Reworking a Three-Helix Minibinder Against a PF12961 Structural Domain Protein

The target is a PF12961 structural domain protein from Clostridium, and the sequence shown may be one domain of it. The binder is a minibinder of 81 residues. The two sequences come first, and residues in each are numbered sequentially along the chain.

Target: MAKVHELKIRPEYMHDIWDGTKTFEVRKDDRGFLTGDYLILREYAQQGTFGNYTGREVKVAVTYILRDSCYVRPGYVVMGIRKVGEKS
Starting binder: SAEQARVNRAFNLVIDHALEFQRLEKTGGSARAIRSLLRKIRRFLKEFESNPNLAEPVQVARDAYAESEKLLAEAEAREAQ

The two are predicted to dock like this:
């Protein structure tokens, strides 16, 4: 069964995902991301050491994964993403 | 459009089912909690399974239902001991 991963995202990146201009995510590979998994990206506004969830979120499908490339920092993954409900 | 909104809603529901399943699996959720999840998934299937435009989220829900039944059997076995 596909996994669901909850991740924080900054407000400026949330905007770019929502308008469709940001189609990827770069994350530490700390939970075994796979193609076909889903991400729940929860908007988190941080100011200094304090932050709050704004209540906005977007759900995306992981459509592609790039690992083990000289262009990706070791221990990180680049994920192609698509908002759920959109046609590929 | 109304159909696109329905597709979006269906996907949001089945992703939430999957998240709830993962949390119950990780924490050793009670049989009562798992039955509650099964009722949510069954309600989803009754509402959406006849709509051909929703075949993908319906399949996700069917898979989640089957996995939740397995989890329920494990919880019932634990609680009977």
């Amino acid at each position: 069964m596909a996994k669901v991963h909850e991740l924080k995202i900054r407000p400026e990146y949330m905007h770019d995902i929502w308008d469709g201009t940001k189609t990827f995510e770069v994350r530490k590979d700390d939970r075994g991301f796979l193609t076909g998994d889903y991400l729940i990206l929860r908007e988190y506004a941080q100011q200094g050491t304090f932050g709050n969830y704004t209540g906005r979120e977007v759900k995306v499908a992981v459509t592609y994964i790039l690992r083990d490339s000289c262009y990706v920092r070791p221990g990180y993954v680049v994920m192609g993403i698509r908002k759920v409900g959109e046609k590929s | 459009s109304a159909e696109q909104a329905r597709v979006n809603r269906a996907f949001n529901l089945v992703i939430d089912h999957a998240l709830e399943f993962q949390r119950l699996e990780k924490t050793g959720g009670s049989a009562r909690a798992i039955r509650s999840l099964l009722r949510k998934i069954r309600r989803f299937l009754k509402e959406f399974e006849s709509n051909p435009n929703l075949a993908e989220p319906v399949q996700v829900a069917r898979d989640a239902y089957a996995e939740s039944e397995k989890l329920l059997a494990e919880a019932e076995a634990r609680e009977a001991q």

Every structure and every binding outcome described here was computed by a structure prediction model; none was measured in a laboratory.

The modelled site on the target combines strand residues (Lys3, Val4, Glu6, Tyr38, Ile40, Lys59 and Arg82) with loop residues at the two ends of the chain (Met1 and Ala2, then Val84, Gly85 and Glu86). It is a mixed surface: a greasy centre around Val4, Tyr38 and Ile40, with charged groups near it. The binder meets it mostly with its first helix. In the starting design, Ile15 sits at the centre, against Val4, Tyr38, Ile40, Lys59 and Val84. Leu19 lies against Val4 and Glu6, Phe11 against Val84 and Gly85, Val7 against Gly85, and Phe21 against Met1. Around these, Asn12 hydrogen-bonds to Lys59, Asp16 forms a salt bridge with the same lysine, Arg23 pairs with Glu6, and the side chains of Gln4 and Gln22 hydrogen-bond to the backbone of Gly85 and Val4. The third helix adds Glu67, near Met1.

Each round below tests one or more substitutions on the running best, which is the starting binder at first. A variant replaces the running best only when it is predicted to bind better.

Round one tests L19E on the first helix. Introduced into the binder, L19E gives a predicted affinity that is compromised, and the starting binder remains the running best. Leu19 had rested on the target's Val4 and Glu6. The variant's pose is too uncertain for the contacts of Glu19 to be read. A likely reason for the loss is that a negative charge replaces a greasy side chain beside a valine and another acid.

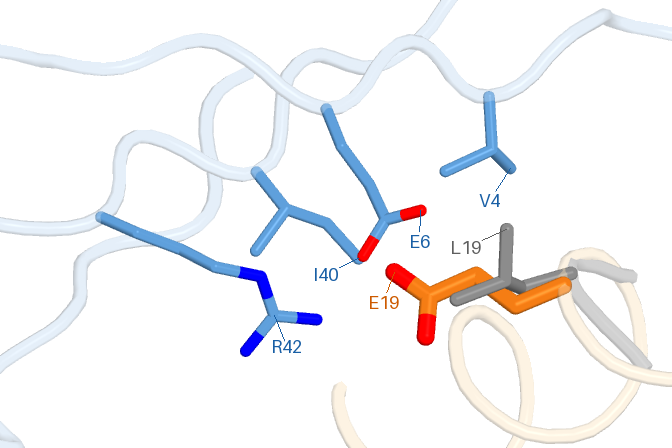
L19E, with the variant laid onto the earlier design's pose; the old side chain is gray, the new one orange, and target residues Val4, Glu6, Ile40 and Arg42 are blue. These views use one predicted model apiece and draw its polar contacts as dashes; the text counts only contacts that most of the models share.

Round two combines V7I and I15A, also on the first helix. In the V7I and I15A variant, the binder's hold on the target is predicted to be weaker, so the pair is not kept. Val7 had touched Gly85, while Ile15 had reached five target residues. Neither new side chain has a reliably modelled position. Alanine is much smaller than isoleucine and probably fills the centre of the site less well, but the two substitutions came together and their effects cannot be separated.

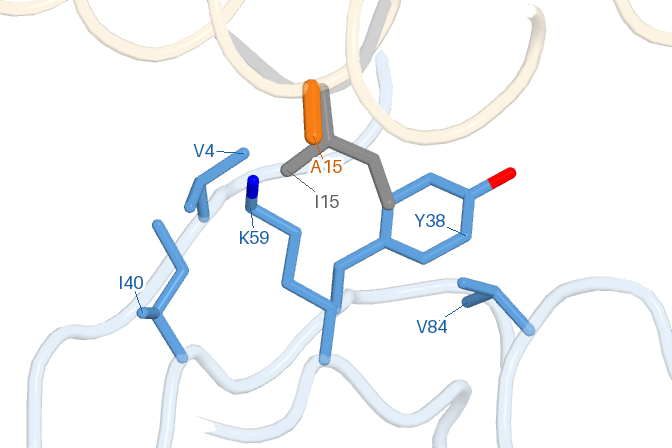
I15A, with the variant laid onto the earlier design's pose, beside target residues Val4, Tyr38, Ile40, Lys59 and Val84.

Round three makes a single substitution, N12D, still on the starting binder. The interface carrying N12D is likely far better than that of the running best, and the variant takes its place. Asn12 had hydrogen-bonded to the target's Lys59; Asp12 forms a salt bridge with it. The binder's Val60, on the third helix, also comes to rest on Tyr38. The simplest inference is that a negative charge suits a positively charged lysine better than a neutral amide does.

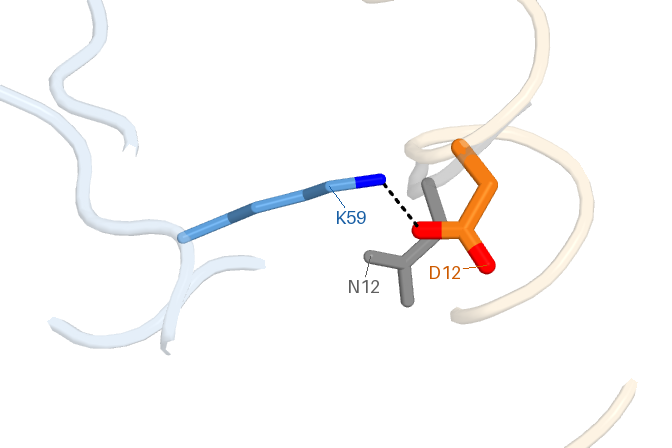
N12D, facing target residue Lys59.

Round four pairs A18G with F21Y, both near the target's first residues. Carrying A18G and F21Y, the complex with the target appears more stable than the running best in the prediction, and both are carried forward. Position 18 makes only slight contact with the target before and after, and Tyr21 keeps the contact with Met1 that Phe21 had. Ala64, on the third helix, loses its own contact with Met1. Nothing in these contacts accounts for the gain, and the two substitutions cannot be told apart.

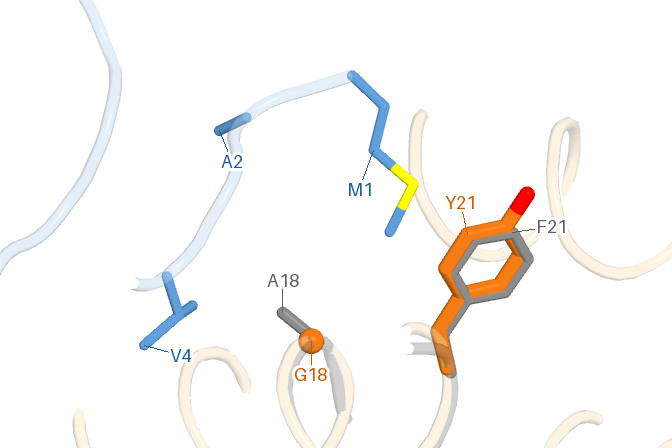
A18G and F21Y, beside target residues Met1, Ala2 and Val4.

Round five turns to the third helix with E56Q and V60A. Our calculations indicated that E56Q with V60A strongly disfavored complex formation with the target, and the running best stands. In it, Glu56 makes a salt bridge with Arg82 and a hydrogen bond to Tyr38, while Val60 rests on Tyr38. The variant's pose is not reliable enough to show what replaces these contacts. Glutamine has no charge to offer an arginine, and alanine is smaller than valine; either change, or both, may be responsible.

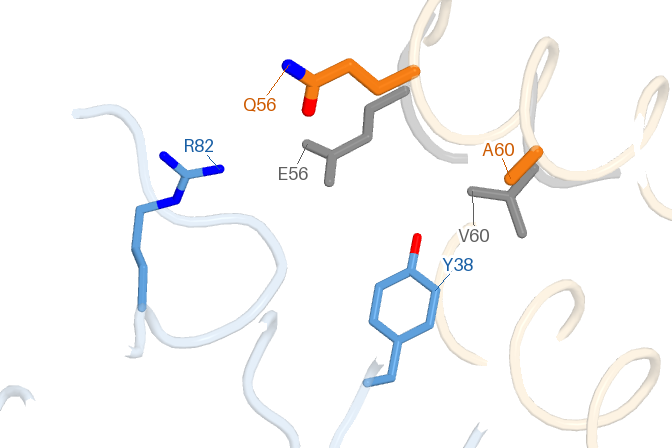
E56Q and V60A, beside target residues Tyr38 and Arg82.

Round six places H17F and G18L side by side on the first helix. It seems that H17F and G18L, when placed in the running best, are favorable to binding, and this predicted gain makes the variant the new running best. Position 17 has no lasting contact with the target in either form. Position 18 changes more: glycine had grazed Met1 and Val4, whereas Leu18 packs against Met1, Val4 and Tyr38. Some contacts are given up, including those of Leu19 with Glu6 and Ile40 and the hydrogen bond from Glu56 to Tyr38. The added greasy surface at position 18 is a plausible source of the gain, though H17F was not tested alone.

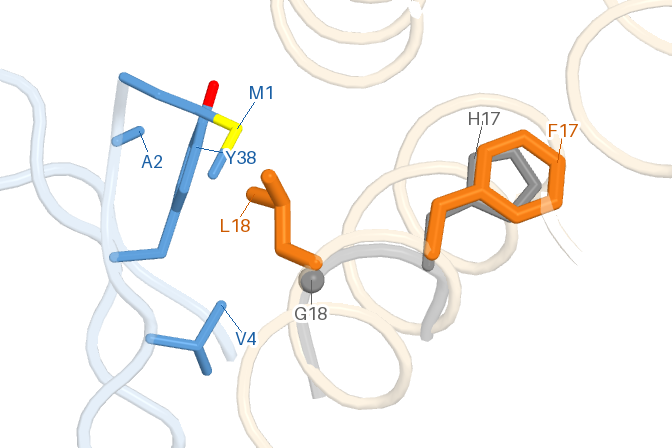
H17F and G18L, with target residues Met1, Ala2, Val4 and Tyr38.

Round seven tries F11W together with I15V. Introduced into the binder, F11W and I15V give a predicted affinity that is badly compromised, and neither is kept. Phe11 had touched Tyr38, Val84 and Gly85; Trp11 keeps the first two and loses Gly85. Val15 still reaches Val4, Ile40 and Lys59 but no longer Tyr38. Gln4 also loses its hydrogen bond to the backbone of Gly85. The smaller valine may fill the centre less fully, yet the contacts lost look modest for so large a predicted drop.

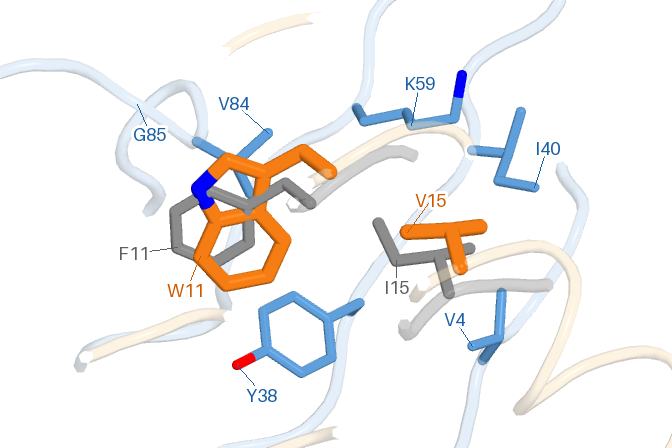
F11W and I15V, with target residues Val4, Tyr38, Ile40, Lys59, Val84 and Gly85.

Round eight makes four substitutions at once: Q4N, N8S, I15T and V60I. In this variant, the binder's hold on the target is predicted to be far weaker, and the running best is unchanged. Asn4 loses the hydrogen bond that Gln4 made to the backbone of Gly85, and Ser8 loses a slight contact with Val84. Thr15 gains a hydrogen bond to Lys59 but keeps only Val4 of its former packing partners, while Ile60 stays on Tyr38 as Val60 did. Putting a smaller, more polar side chain at the greasy centre probably costs something, but four changes share the result.

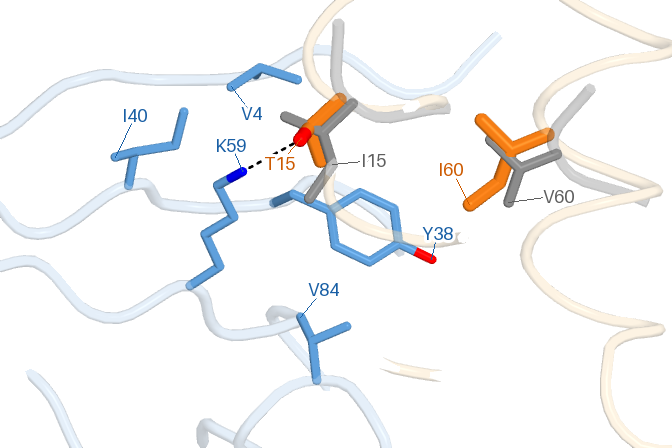
I15T and V60I, with target residues Val4, Tyr38, Ile40, Lys59 and Val84.

Round nine also makes four: L19I, Y21T, V60I and E67M. The interface carrying them is likely far worse than that of the running best, so they are set aside. The contacts at these positions hardly suggest it. Ile19 keeps Val4 and adds Ile40, Thr21 and Met67 still touch Met1, and Ile60 still touches Tyr38. Elsewhere, Phe11 loses Tyr38 and Ile15 exchanges Ile40 for Val84. The contacts do not explain the size of the drop.

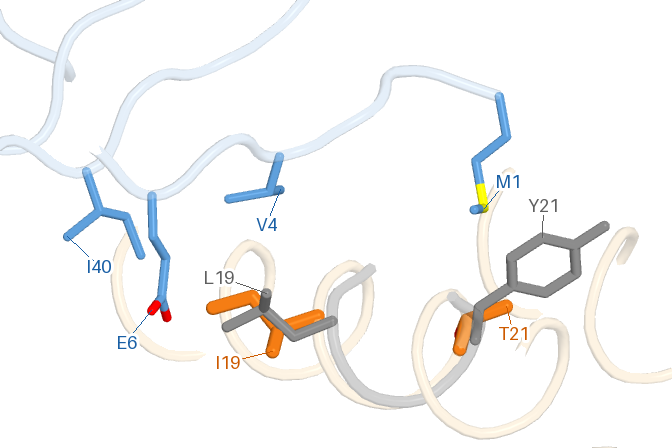
L19I and Y21T, with target residues Met1, Val4, Glu6 and Ile40.

Round ten brings in Q4M, F11L, E56R and D63A. Carrying these four, the complex with the target appears less stable than the running best in the prediction, and they are dropped. Met4 lacks the hydrogen bond Gln4 made to Gly85, and Leu11 keeps only Val84 of Phe11's three partners. Arg56 replaces the salt bridge to Arg82 with passing contacts to Ala2, Gly36 and Tyr38, while Ala63 gains packing on Met1. Placing a positive charge where Glu56 had paired with an arginine is a likely penalty, though its share is unknown.

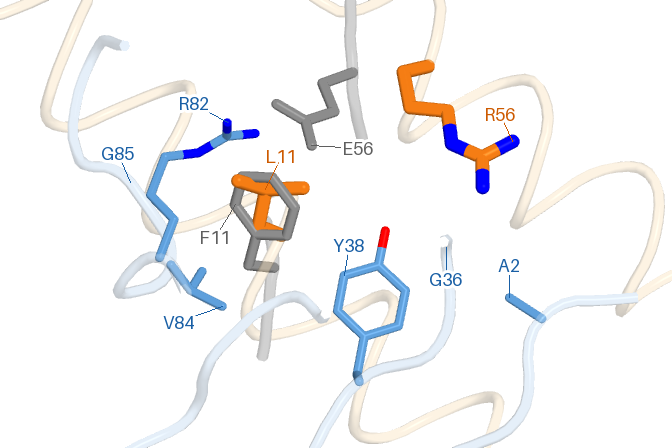
F11L and E56R, with target residues Ala2, Gly36, Tyr38, Arg82, Val84 and Gly85.

Round eleven isolates one position with Q22I. Our calculations indicated that Q22I strongly disfavored complex formation with the target, and Gln22 stays. Its side chain had hydrogen-bonded to the backbone of Val4 and packed on the same residue. Ile22 makes no lasting contact, and Ile15 loses Ile40 as well. Isoleucine's side chain cannot hydrogen-bond, which probably explains much of the loss.

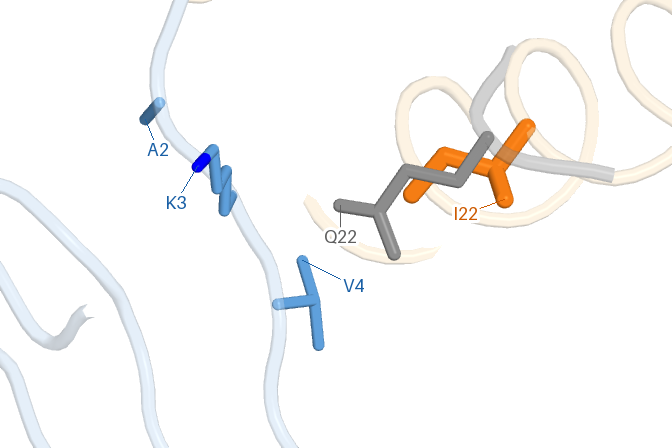
Q22I, with target residues Ala2, Lys3 and Val4.

Round twelve combines N8A, F11H and L18V on the first helix with R43S on the second. It seems that these four, when placed in the running best, are favorable to binding, and with this predicted gain they become the new running best. Asn8 had only grazed Val84; Ala8 packs on Gly85 and Glu86. His11 hydrogen-bonds to Tyr38 and still packs on Tyr38 and Val84, and Val18 keeps Met1 and Val4 while exchanging Tyr38 for Lys3. Position 43 does not touch the target in either form. There are costs: Gln4 and Val7 lose their contacts with Gly85, and Asp12 now lies near the like-charged Glu86. This round alone cannot show which substitution helps.

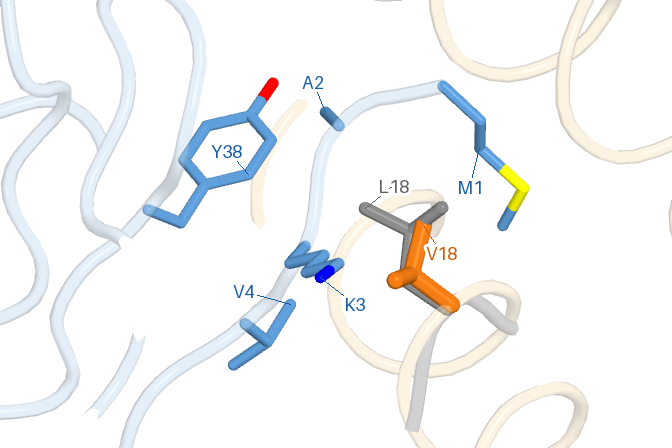
L18V, with target residues Met1, Ala2, Lys3, Val4 and Tyr38.

Round thirteen tests one of those four by reversing it, with A8N. Introduced into the binder, A8N gives a predicted affinity that is compromised, and Ala8 is retained. Asn8 only skims Val84 and Gly85, where Ala8 had packed on Gly85 and Glu86. The hydrogen bond from His11 to Tyr38 disappears, even though Gln4 and Val7 regain Gly85 and Asp12 is no longer close to Glu86. The small, nonpolar alanine seems to suit this spot better than the polar asparagine.

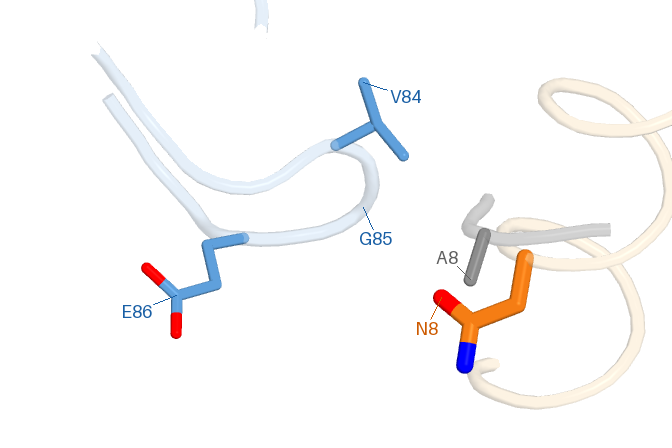
A8N, with target residues Val84, Gly85 and Glu86.

Round fourteen pairs L19S with E56F. In the L19S and E56F variant, the binder's hold on the target is predicted to be weaker, and the running best holds. Ser19 only brushes Val4 and Ile40, where Leu19 had packed on Val4. Phe56 packs on Gly36 and Tyr38 but gives up the salt bridge with Arg82. Both the lost greasy contact and the lost charge pair could matter, and the round does not separate them.

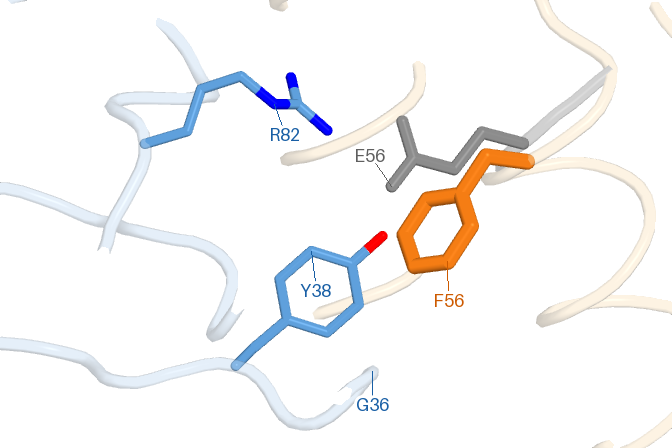
E56F, with target residues Gly36, Tyr38 and Arg82.

Round fifteen changes a single residue on the third helix, E67V. The interface carrying E67V is likely about equal to that of the running best, so Glu67 is left in place. Glutamate and valine both pack on Met1. The charge at this position apparently matters little.

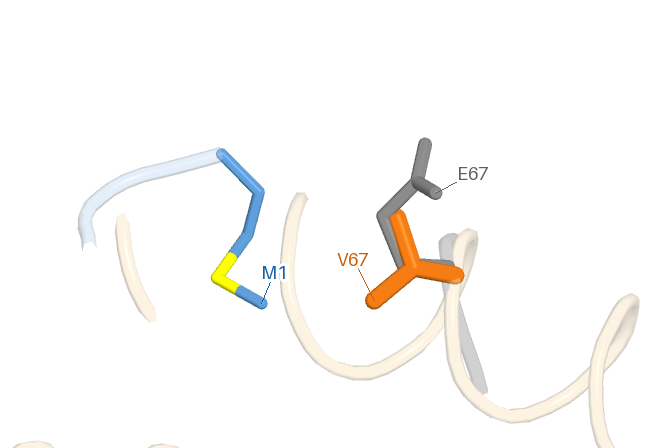
E67V, with target residue Met1.

Round sixteen pairs V7E with A8K. Carrying V7E and A8K, the complex with the target appears far less stable than the running best in the prediction, and neither is adopted. Position 7 has no lasting contact before or after. Lys8 merely grazes Val84, losing the packing of Ala8 on Gly85 and Glu86, and His11 loses Tyr38 altogether while gaining Gly85. Asp16 does gain a salt bridge with Lys59. A long, charged side chain appears to fit poorly where a small one had packed, although V7E may share the blame.

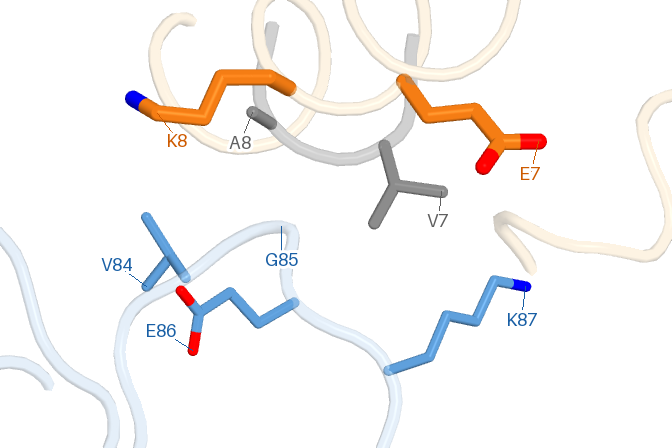
V7E and A8K, with target residues Val84, Gly85, Glu86 and Lys87.

Round seventeen combines A5E, D12S, E56M and V60I. Our calculations indicated that this set strongly disfavored complex formation with the target, and the running best is kept. Ser12 retains the hydrogen bond to the backbone of Glu86 and the packing there, but loses the salt bridge with Lys59. Met56 likewise loses the salt bridge with Arg82. Glu5 no longer makes even slight contact with Glu86, while Ile60 keeps Tyr38 and adds Ala2. Losing two charge pairs at once is a reasonable explanation, but not one this round can prove.

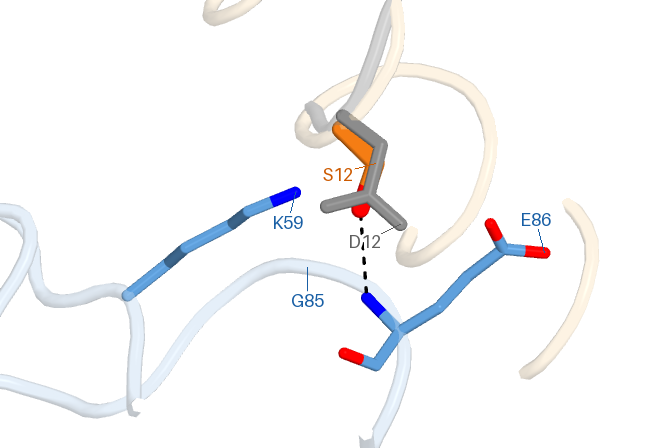
D12S, with target residues Lys59, Gly85 and Glu86.

The overall best is therefore the variant from round twelve. It differs from the starting binder by N8A, F11H, N12D, H17F, A18V, F21Y and R43S, and is predicted to bind far better.

Final binder: SAEQARVARAHDLVIDFVLEYQRLEKTGGSARAIRSLLRKIRSFLKEFESNPNLAEPVQVARDAYAESEKLLAEAEAREAQ

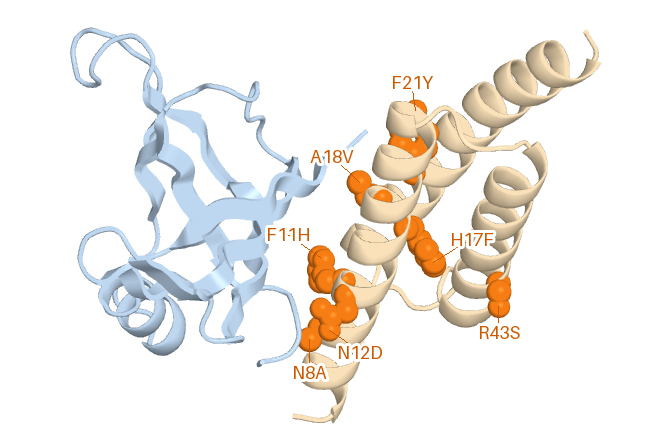
The whole final complex, with the target in pale blue, the binder in pale orange, and the side chains that differ from the start shown as orange spheres.

What this target appears to want is a first helix with a greasy face and well-placed polar groups, supported by the third helix. At the centre, the predictions favor Ile15 against Val4, Tyr38, Ile40 and Lys59; alanine, valine and threonine there all appeared in weaker variants, though always with other changes. Leucine is favored at position 19, where glutamate alone was worse and isoleucine and serine fell in losing combinations. Position 18 seems to welcome a medium-sized greasy residue, leucine or valine, near Met1 and Val4.

The polar positions are more exacting. Aspartate at 12, opposite Lys59, has the clearest support, since that single change brought a large predicted gain. Gln22 should keep its side-chain hydrogen bond to the backbone of Val4. Glu56 is best left to pair with Arg82: glutamine, arginine, phenylalanine and methionine all appeared in losing variants, none tested alone. Position 8 favors a small alanine over asparagine, and probably over lysine. Histidine at 11 came in with a winning group, so its own value is unproven. Val60, against Tyr38, was never improved upon, while position 67 tolerates either glutamate or valine beside Met1.

The predictions therefore favor avoiding charge at position 19, greasy replacements for Gln22, and the loss of the acids facing Lys59 and Arg82. They also advise caution in judging by contacts alone, since some variants kept most of theirs and were still predicted to bind far less well.